The target was the anti-sigma F factor antagonist from Eubacteriales. Its site was a largely helical surface, where hydrophobic side chains lay among polar and charged ones.

Target sequence: MNLDFKDINGKLVVSIIGELDHHSSEEIRNKIDDHIKFKGYKNVILDFSNVTFMDSSGIGVVIGRYKKLNSSGGSICVVGPKESVRRIFELSGMLKIINIYGSLDKAVTSI

Starting antibody Fv: VH: QVQLVQSGAEVKKPGASVKVSCKAFGYTDDDAFIHWVRQAPGQGLEWVGWIFPGFGRTNYAQKFQGRVTMTRDTSISTAYMELSRLRSDDTAVYYCARQDLLAVSSIIWGQGTMVTVSS VL: DIQMTQSPSSVSASVGDRVTIACRASESVSKLLNWYQQRPGKAPQLLIYAASSLGSGVPSRFSGSGSGTDFTLTINSLQPEDFATYYCQQVKKIPSTFGGGTKLEIK

Predicted structure:
């Protein structure tokens, strides 16, 4: 599991590479929260295109960041989850709360 | 271990409003949908809408837009559904149901609240 | 709205029988379909989620199958407590519509 952080048009782009599960989720949460807090980001894009595996703990990572950003008027979205990961978002009902985009370019222009 | 307890039965006249409460007991968090589903006597189930209490975000079936309002008070773990401009065909048992984001295999239902609308 | 059609509307069966209930959606709902059991005078209870996954605490004699538009609930070796009404529900689109129900009665 690896994380890349980029600023695109004032938005934090977080690329998650590898597995997002019970083992990795706490570290992923903490690193994302540190970057949001340190730089004062309001709008976050989670790039899931390189997530190879996700379980239900990944939903907790996403909803927790959504709650933090929403309380300060910010937003979050997800980009490019593979079909297996997308299915987890669908089953949980998360797609009723957040938007998923097929590409990073579309996500950047949409939030 | 989570239990939903709804407010008691109500008798209303056409044109009135009703507000049904749904209180959660046991270990809960706010990362759940609270759905409202109604069932007219002898009929099937009809979805009314949901609220996500953590954010107060709602979605209603188009049929109820303009007449239903779903709210919550997270300090007492309670969700509310208010239905206005009642008609006789709103006579039904109204259920709340909790669906956790992280526990998709479990949906907990309240006991139901009978709302009777008669002139 | 996605229309959910259940068949049959009622079925009579004996303890020990295998019962199959069908649910058809007017458009694809992928696997986003739940099944519920409702006993007389009680709230519904989840049986199956995601078309084929058992709900928590549900006996293994219940099973679900299907994807897209056509779904089936099967009860193997019917028990006395299984006489109830069964509902399917699509959870893909708002409004989250239910089928009309199937009443399972003792023969």
């Amino acid at each position: 599991m690896n994380l890349d952080f980029k600023d695109i048009n004032g938005k934090l782009v977080v690329s998650i590479i590898g597995e997002l599960d019970h083992h990795s989720s706490e570290e992923i949460r903490n690193k994302i929260d540190d970057h949001i807090k340190f730089k004062g980001y309001k709008n976050v894009i989670l790039d899931f295109s390189n997530v190879t595996f996700m379980d239900s703990s990944g939903i907790g990572v996403v909803i927790g960041r959504y709650k933090k950003l929403n309380s300060s008027g910010g937003s979050i979205c997800v980009v490019g989850p593979k079909e297996s990961v997308r299915r987890i978002f669908e089953l949980s009902g998360m797609l009723k709360i957040i938007n998923i985009y097929g590409s990073l370019d579309k996500a950047v222009t949409s939030i | 271990q989570v239990q939903l307890v709804q407010s008691g039965a109500e008798v209303k006249k056409p044109g009135a409003s009703v507000k049904v409460s749904c209180k959660a007991f046991g270990y809960t968090d706010d990362d759940a949908f609270i759905h409202w589903v109604r069932q007219a006597p002898g009929q099937g189930l009809e979805w009314v809408g949901w609220i996500f209490p953590g954010f107060g975000r709602t979605n209603y079936a188009q049929k109820f837009q303009g007449r239903v309002t779903m709210t919550r008070d997270t300090s007492i773990s309670t969700a509310y559904m208010e239905l206005s401009r009642l008609r006789s065909d709103d006579t039904a048992v109204y259920y709340c149901a909790r669906q956790d984001l992280l526990a998709v295999s479990s949906i907990i239902w309240g006991q139901g609240t009978m709302v009777t609308v008669s002139s | 709205d996605i229309q959910m059609t259940q068949s049959p509307s009622s079925v009579s069966a004996s303890v020990g029988d295998r019962v199959t209930i069908a649910c058809r959606a007017s458009e694809s709902v992928s696997k986003l379909l739940n099944w519920y059991q409702q006993r007389p005078g009680k709230a519904p209870q989840l049986l199956i989620y995601a078309a084929s996954s058992l709900g928590s605490g549900v006996p293994s004699r219940f099973s679900g199958s299907g994807s897209g538009t056509d779904f089936t609930l099967t009860i193997n070796s019917l028990q006395p407590e299984d006489f109830a009404t069964y509902y399917c529900q699509q959870v893909k689109k708002i409004p989250s519509t239910f089928g009309g129900g199937t009443k399972l009665e003792i023969k």

Binder residues are marked HC (heavy chain) or LC (light chain) and numbered sequentially along each chain; unmarked residues belong to the target. All structures and changes in binding were computed, and none was checked by experiment.

In the starting model, HC L101, HC L102 and HC V104 of CDR-H3 together covered I59, I63, S92 and M94. HC F33, HC W50, HC F52 and HC R57 gathered around K96 and I97, HC F55 reached Y66, and HC D31 formed a salt bridge with K67. The light chain met E90 and L91.

The first mutant changed L to F at HC position 101 and was predicted to weaken binding greatly. The leucine had rested against I63, S92 and M94, whereas the phenylalanine could not be placed reliably. Its ring may have been too large for that space.

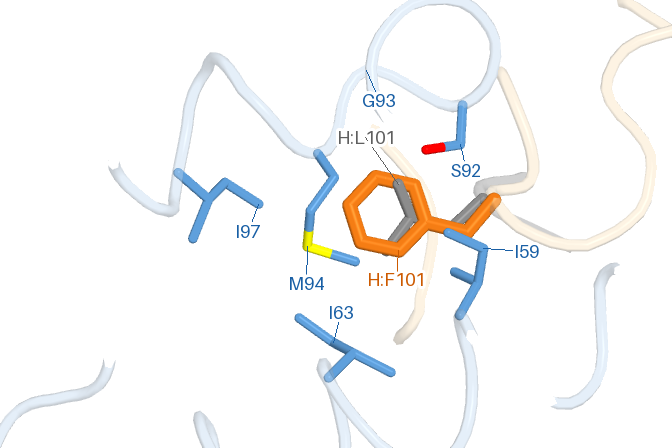
The L to F swap at HC 101 is shown near I63, S92 and M94, with the old side chain gray, the new one orange and target residues blue. In every panel, a dashed line is a polar contact in that particular model; the text goes by what most predictions agree on, which may be fewer bonds.

Swapping A to W at LC position 50 was expected to hurt. This CDR-L2 alanine had touched L91. The mutant gave no dependable pose, so crowding by the indole remained a conjecture.

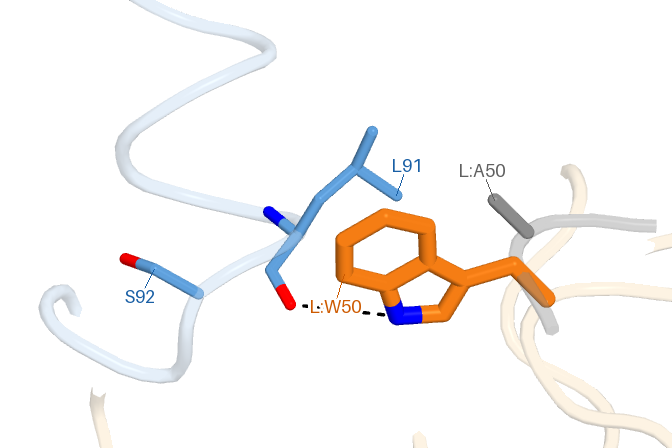
The A to W swap at LC 50 is shown beside L91 and S92.

With L to P at HC position 101, the modelled interface improved greatly, and this mutant became the working design. Proline kept the leucine's contacts with I63, S92 and M94. The backbone of LC V91 gained a hydrogen bond to K96, while HC F33 lost its contact with K96, and LC L32 and LC A50 lost theirs with L91. Proline's compact ring may have held CDR-H3 in a suitable shape while covering the same patch.

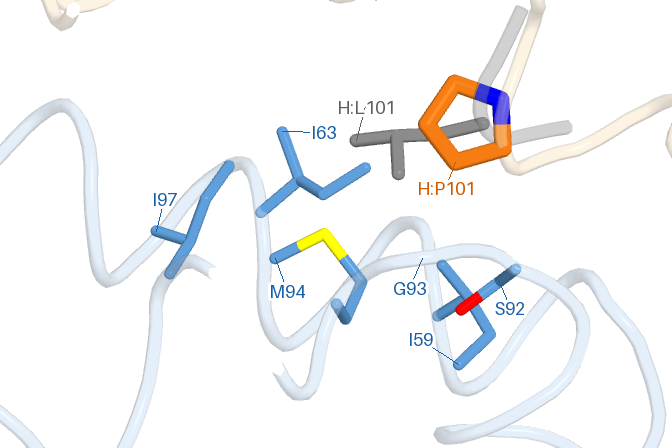
The L to P swap at HC 101 is shown with I63, S92 and M94.

A mutant with R to Y at HC position 57 was predicted to be severely damaging. In the working design, this CDR-H2 arginine lay against I97 and hydrogen-bonded to Y66 and the backbone of K96 and I97. Tyrosine, which had no reliable placement, probably could not replace the several donors of the guanidinium group.

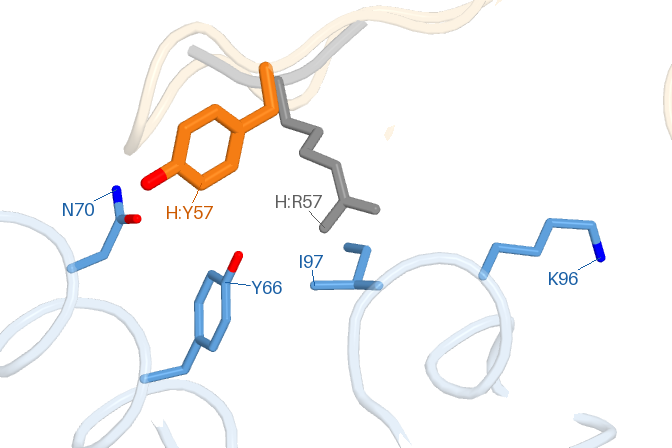
The R to Y swap at HC 57 is overlaid on the earlier pose, near Y66, K96 and I97.

Changing F to V at HC position 55 was expected to enhance affinity, and the swap was carried forward. Valine kept Y66 and K67, gave up I63 and I97, and reached N70. HC D30 gained a salt bridge with K67, HC D31 settled against that lysine, and HC F33 regained K96, although the hydrogen bonds from HC R57 to Y66 and LC V91 to K96 disappeared. The smaller side chain may have given the acidic CDR-H1 better access to K67.

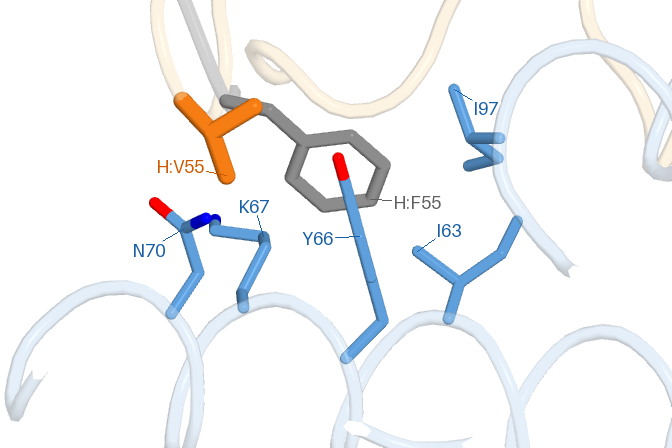
The F to V swap at HC 55 is shown with Y66, K67 and N70.

The next mutant paired D to Y at HC position 31 with G to L at HC position 54, and the modelled interface deteriorated. Tyrosine retained I63 but lost the aspartate's packing and salt bridge with K67. Leucine pressed against K67, which glycine had only grazed, while HC D30 and HC V55 lost their hold on it. Either swap could have been responsible.

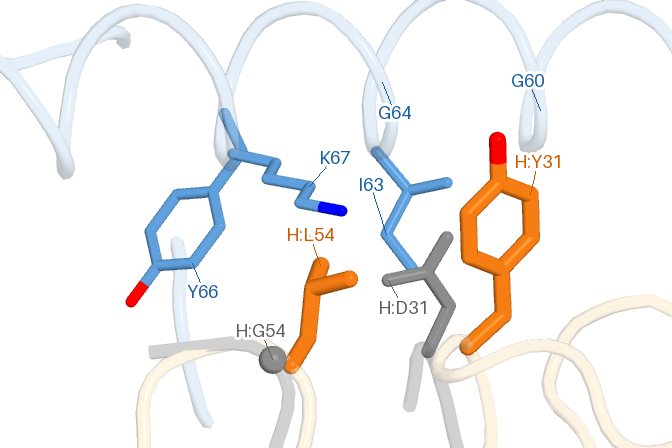
The swaps D to Y at HC 31 and G to L at HC 54 are shown near I63 and K67.

Together, V to T at LC position 91 and K to S at LC position 93 were predicted to be tolerated, with no real change. Neither CDR-L3 position made lasting contact with the target before or after, and the pair was not kept.

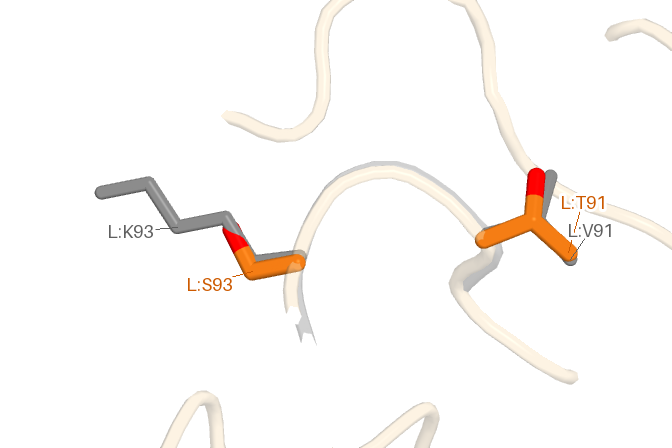
The swaps V to T at LC 91 and K to S at LC 93 are shown, with no target residue close enough to draw.

Swapping F to Y at HC position 33 was expected to reduce affinity sharply. Both rings lay against G93, K96 and I97, and tyrosine even added a hydrogen bond to the G93 backbone, while HC D31 lost its packing against K67. These contacts did not explain so large a penalty, though burying a hydroxyl can cost more than its hydrogen bond repays.

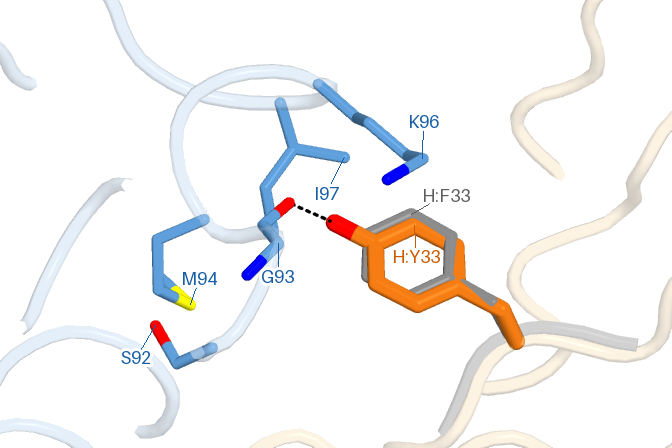
The F to Y swap at HC 33 is shown with G93, K96 and I97.

Predicted binding was essentially unchanged by D to Q at HC position 31, which was not adopted. Glutamine kept I63 but lost K67, salt bridge included, and HC F33 left G93. New contacts may have compensated: HC F52 met K67, HC R57 hydrogen-bonded to Y66, and HC Q99 did so to K96.

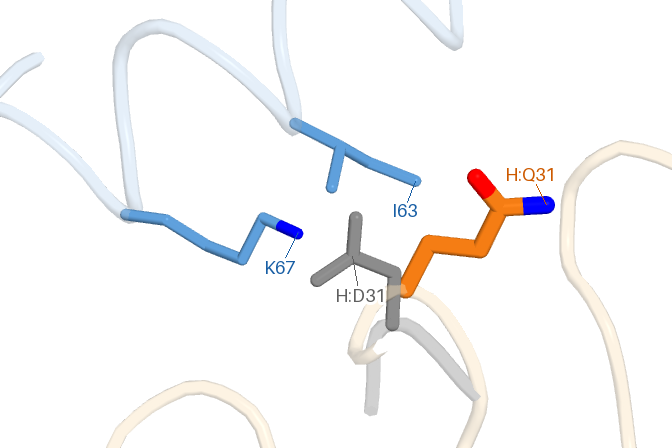
The D to Q swap at HC 31 is shown beside I63 and K67.

Combining P to G at HC position 101 with L to G at HC position 102 was expected to hurt badly. Proline had covered I63, S92 and M94, and leucine S56 and I59; the glycines could not be positioned with confidence. Stripping both side chains probably removed hydrophobic surface and loosened the loop.

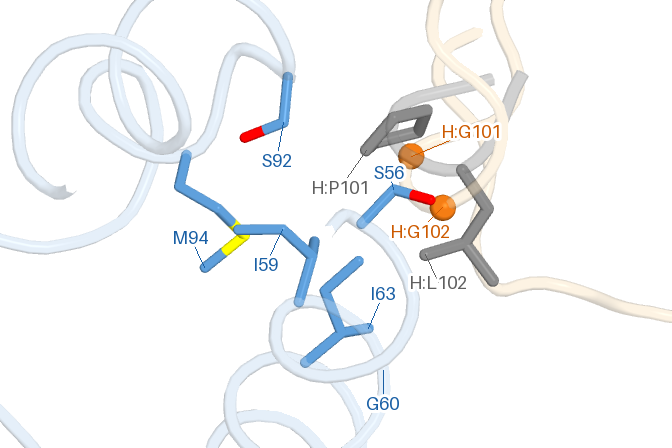
The swaps P to G at HC 101 and L to G at HC 102 are shown near I59, I63 and M94.

The modelled interface deteriorated greatly with F to L at HC position 33 and V to I at HC position 55. Leucine held K96 but not G93 or I97, and isoleucine held Y66 and N70 but not K67. HC F52 picked up K67, while HC R57 lost its bond to the K96 backbone. Poorer coverage around I97 was a plausible cause, but neither swap was tested alone.

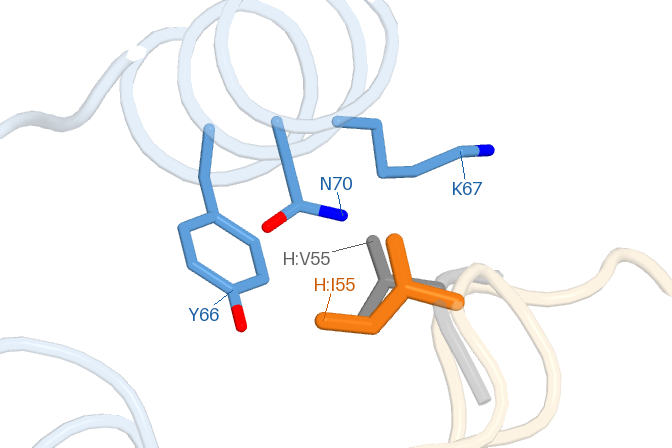
The V to I swap at HC 55 is shown with Y66, K67 and N70.

Changing R to M at HC position 57 was predicted to weaken binding severely, and no trustworthy pose emerged. Methionine is long and flexible but cannot supply arginine's hydrogen bonds to the K96 and I97 backbone. Alongside the tyrosine mutant, this suggested that hydrophobic contact alone was insufficient here.

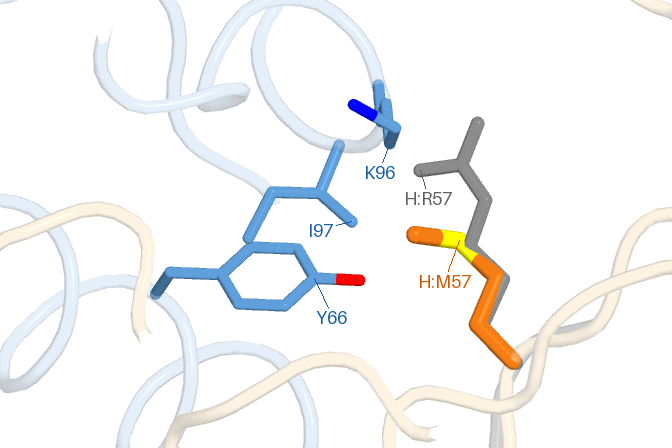
The R to M swap at HC 57 is overlaid on the earlier pose, beside Y66, K96 and I97.

A mutant carrying V to Q at HC position 55 and L to Y at HC position 102 was predicted to be very damaging. Glutamine left Y66, K67 and N70 for S71, while tyrosine kept I59 and traded S56 for G60 and I63. HC F52 gained I63 and HC V104 gained L91, but packing was lost between HC D31 and K67 and between LC L32 and E90. These scattered changes suggested a shifted fit that could not be assigned to either swap.

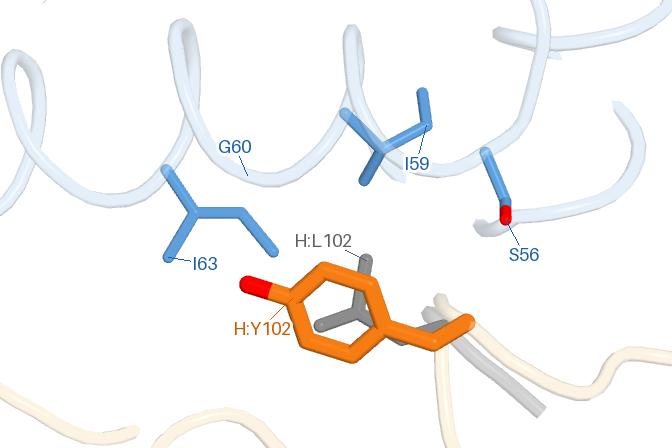
The L to Y swap at HC 102 is shown with S56, I59, G60 and I63.

Pairing L to K at HC position 102 with I to D at LC position 94 was predicted to strengthen binding, and both entered the working design. Lysine kept I59 and exchanged S56 for G60, presumably using its aliphatic stem. Aspartate formed a salt bridge with K96, where isoleucine had made no persistent contact. HC F52 gained I63 and LC L32 regained L91, while HC D30 lost its bridge to K67. The new charge pair offered a plausible explanation, although its contribution was not isolated.

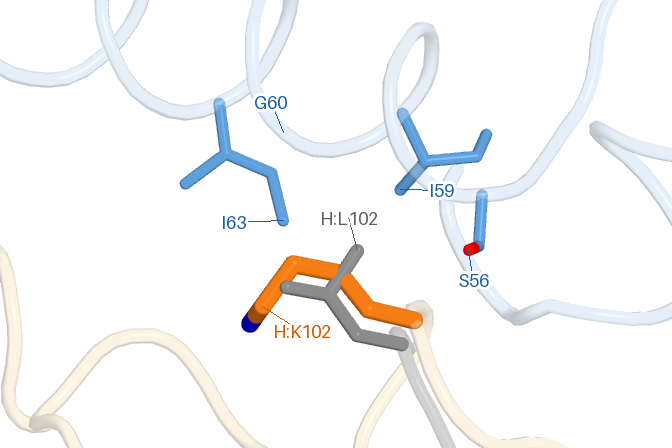
The L to K swap at HC 102 is shown with S56, I59 and G60.

Swapping F to H at HC position 33 was expected to reduce affinity. Histidine only brushed G93, K96 and I97, against which phenylalanine had packed. HC D30 recovered its bridge to K67, but HC F52 lost I63 and HC Q99 lost a hydrogen bond to the S92 backbone. The smaller, more polar ring apparently filled this spot less well.

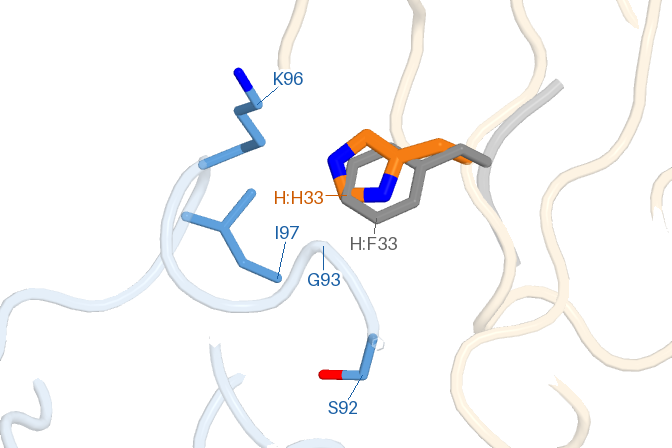
The F to H swap at HC 33 is shown near G93, K96 and I97.

A change of G to E at HC position 54 was expected to hurt. Glutamate lay against K67, which glycine had scarcely reached, yet formed no salt bridge, and HC F52 lost I63. As with leucine earlier, adding a side chain here may have disturbed CDR-H2.

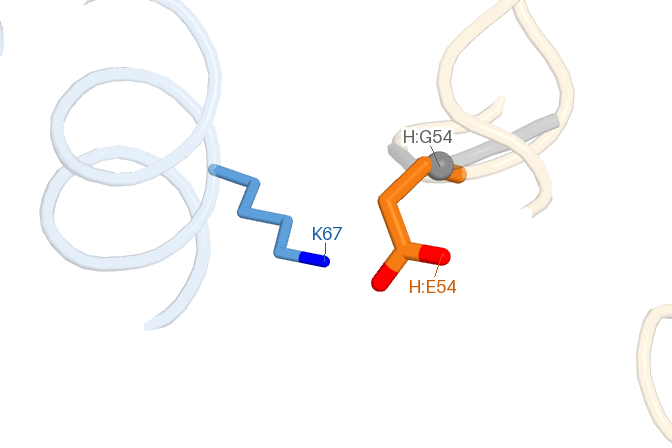
The G to E swap at HC 54 is shown beside K67.

The best design overall therefore carried F to V at HC position 55, L to P at HC position 101, L to K at HC position 102 and I to D at LC position 94. Its interface was modelled with confidence, and its predicted binding was far better than that of the starting design.

Final sequence: VH: QVQLVQSGAEVKKPGASVKVSCKAFGYTDDDAFIHWVRQAPGQGLEWVGWIFPGVGRTNYAQKFQGRVTMTRDTSISTAYMELSRLRSDDTAVYYCARQDPKAVSSIIWGQGTMVTVSS VL: DIQMTQSPSSVSASVGDRVTIACRASESVSKLLNWYQQRPGKAPQLLIYAASSLGSGVPSRFSGSGSGTDFTLTINSLQPEDFATYYCQQVKKDPSTFGGGTKLEIK

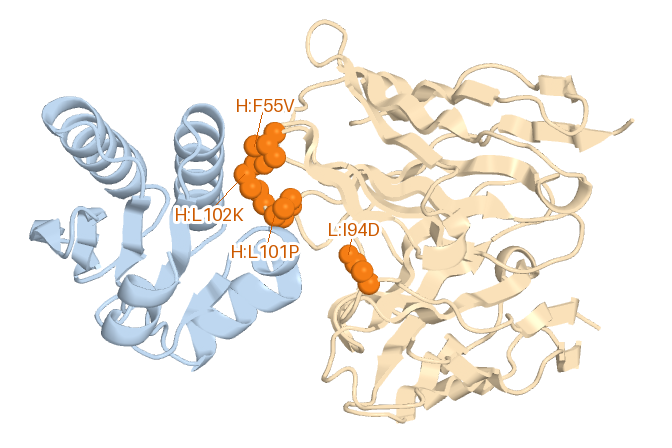
The whole final complex is shown with the target pale blue, the binder pale orange and the side chains that differ from the start as orange spheres.

Taken together, the predictions favored phenylalanine at HC 33 against G93, K96 and I97, arginine at HC 57 to bond with the neighboring target backbone, and a compact, rigid proline at HC 101 over I63, S92 and M94. They preferred a small hydrophobic valine at HC 55 and glycine at HC 54. Lysine at HC 102 near I59 and aspartate at LC 94 opposite K96 were favored as a pair, while HC 31 accepted either aspartate or glutamine. They argued against large aromatics at HC 101 or LC 50, polar rings at HC 33, replacing HC R57, and reducing HC 101 and HC 102 together to glycine.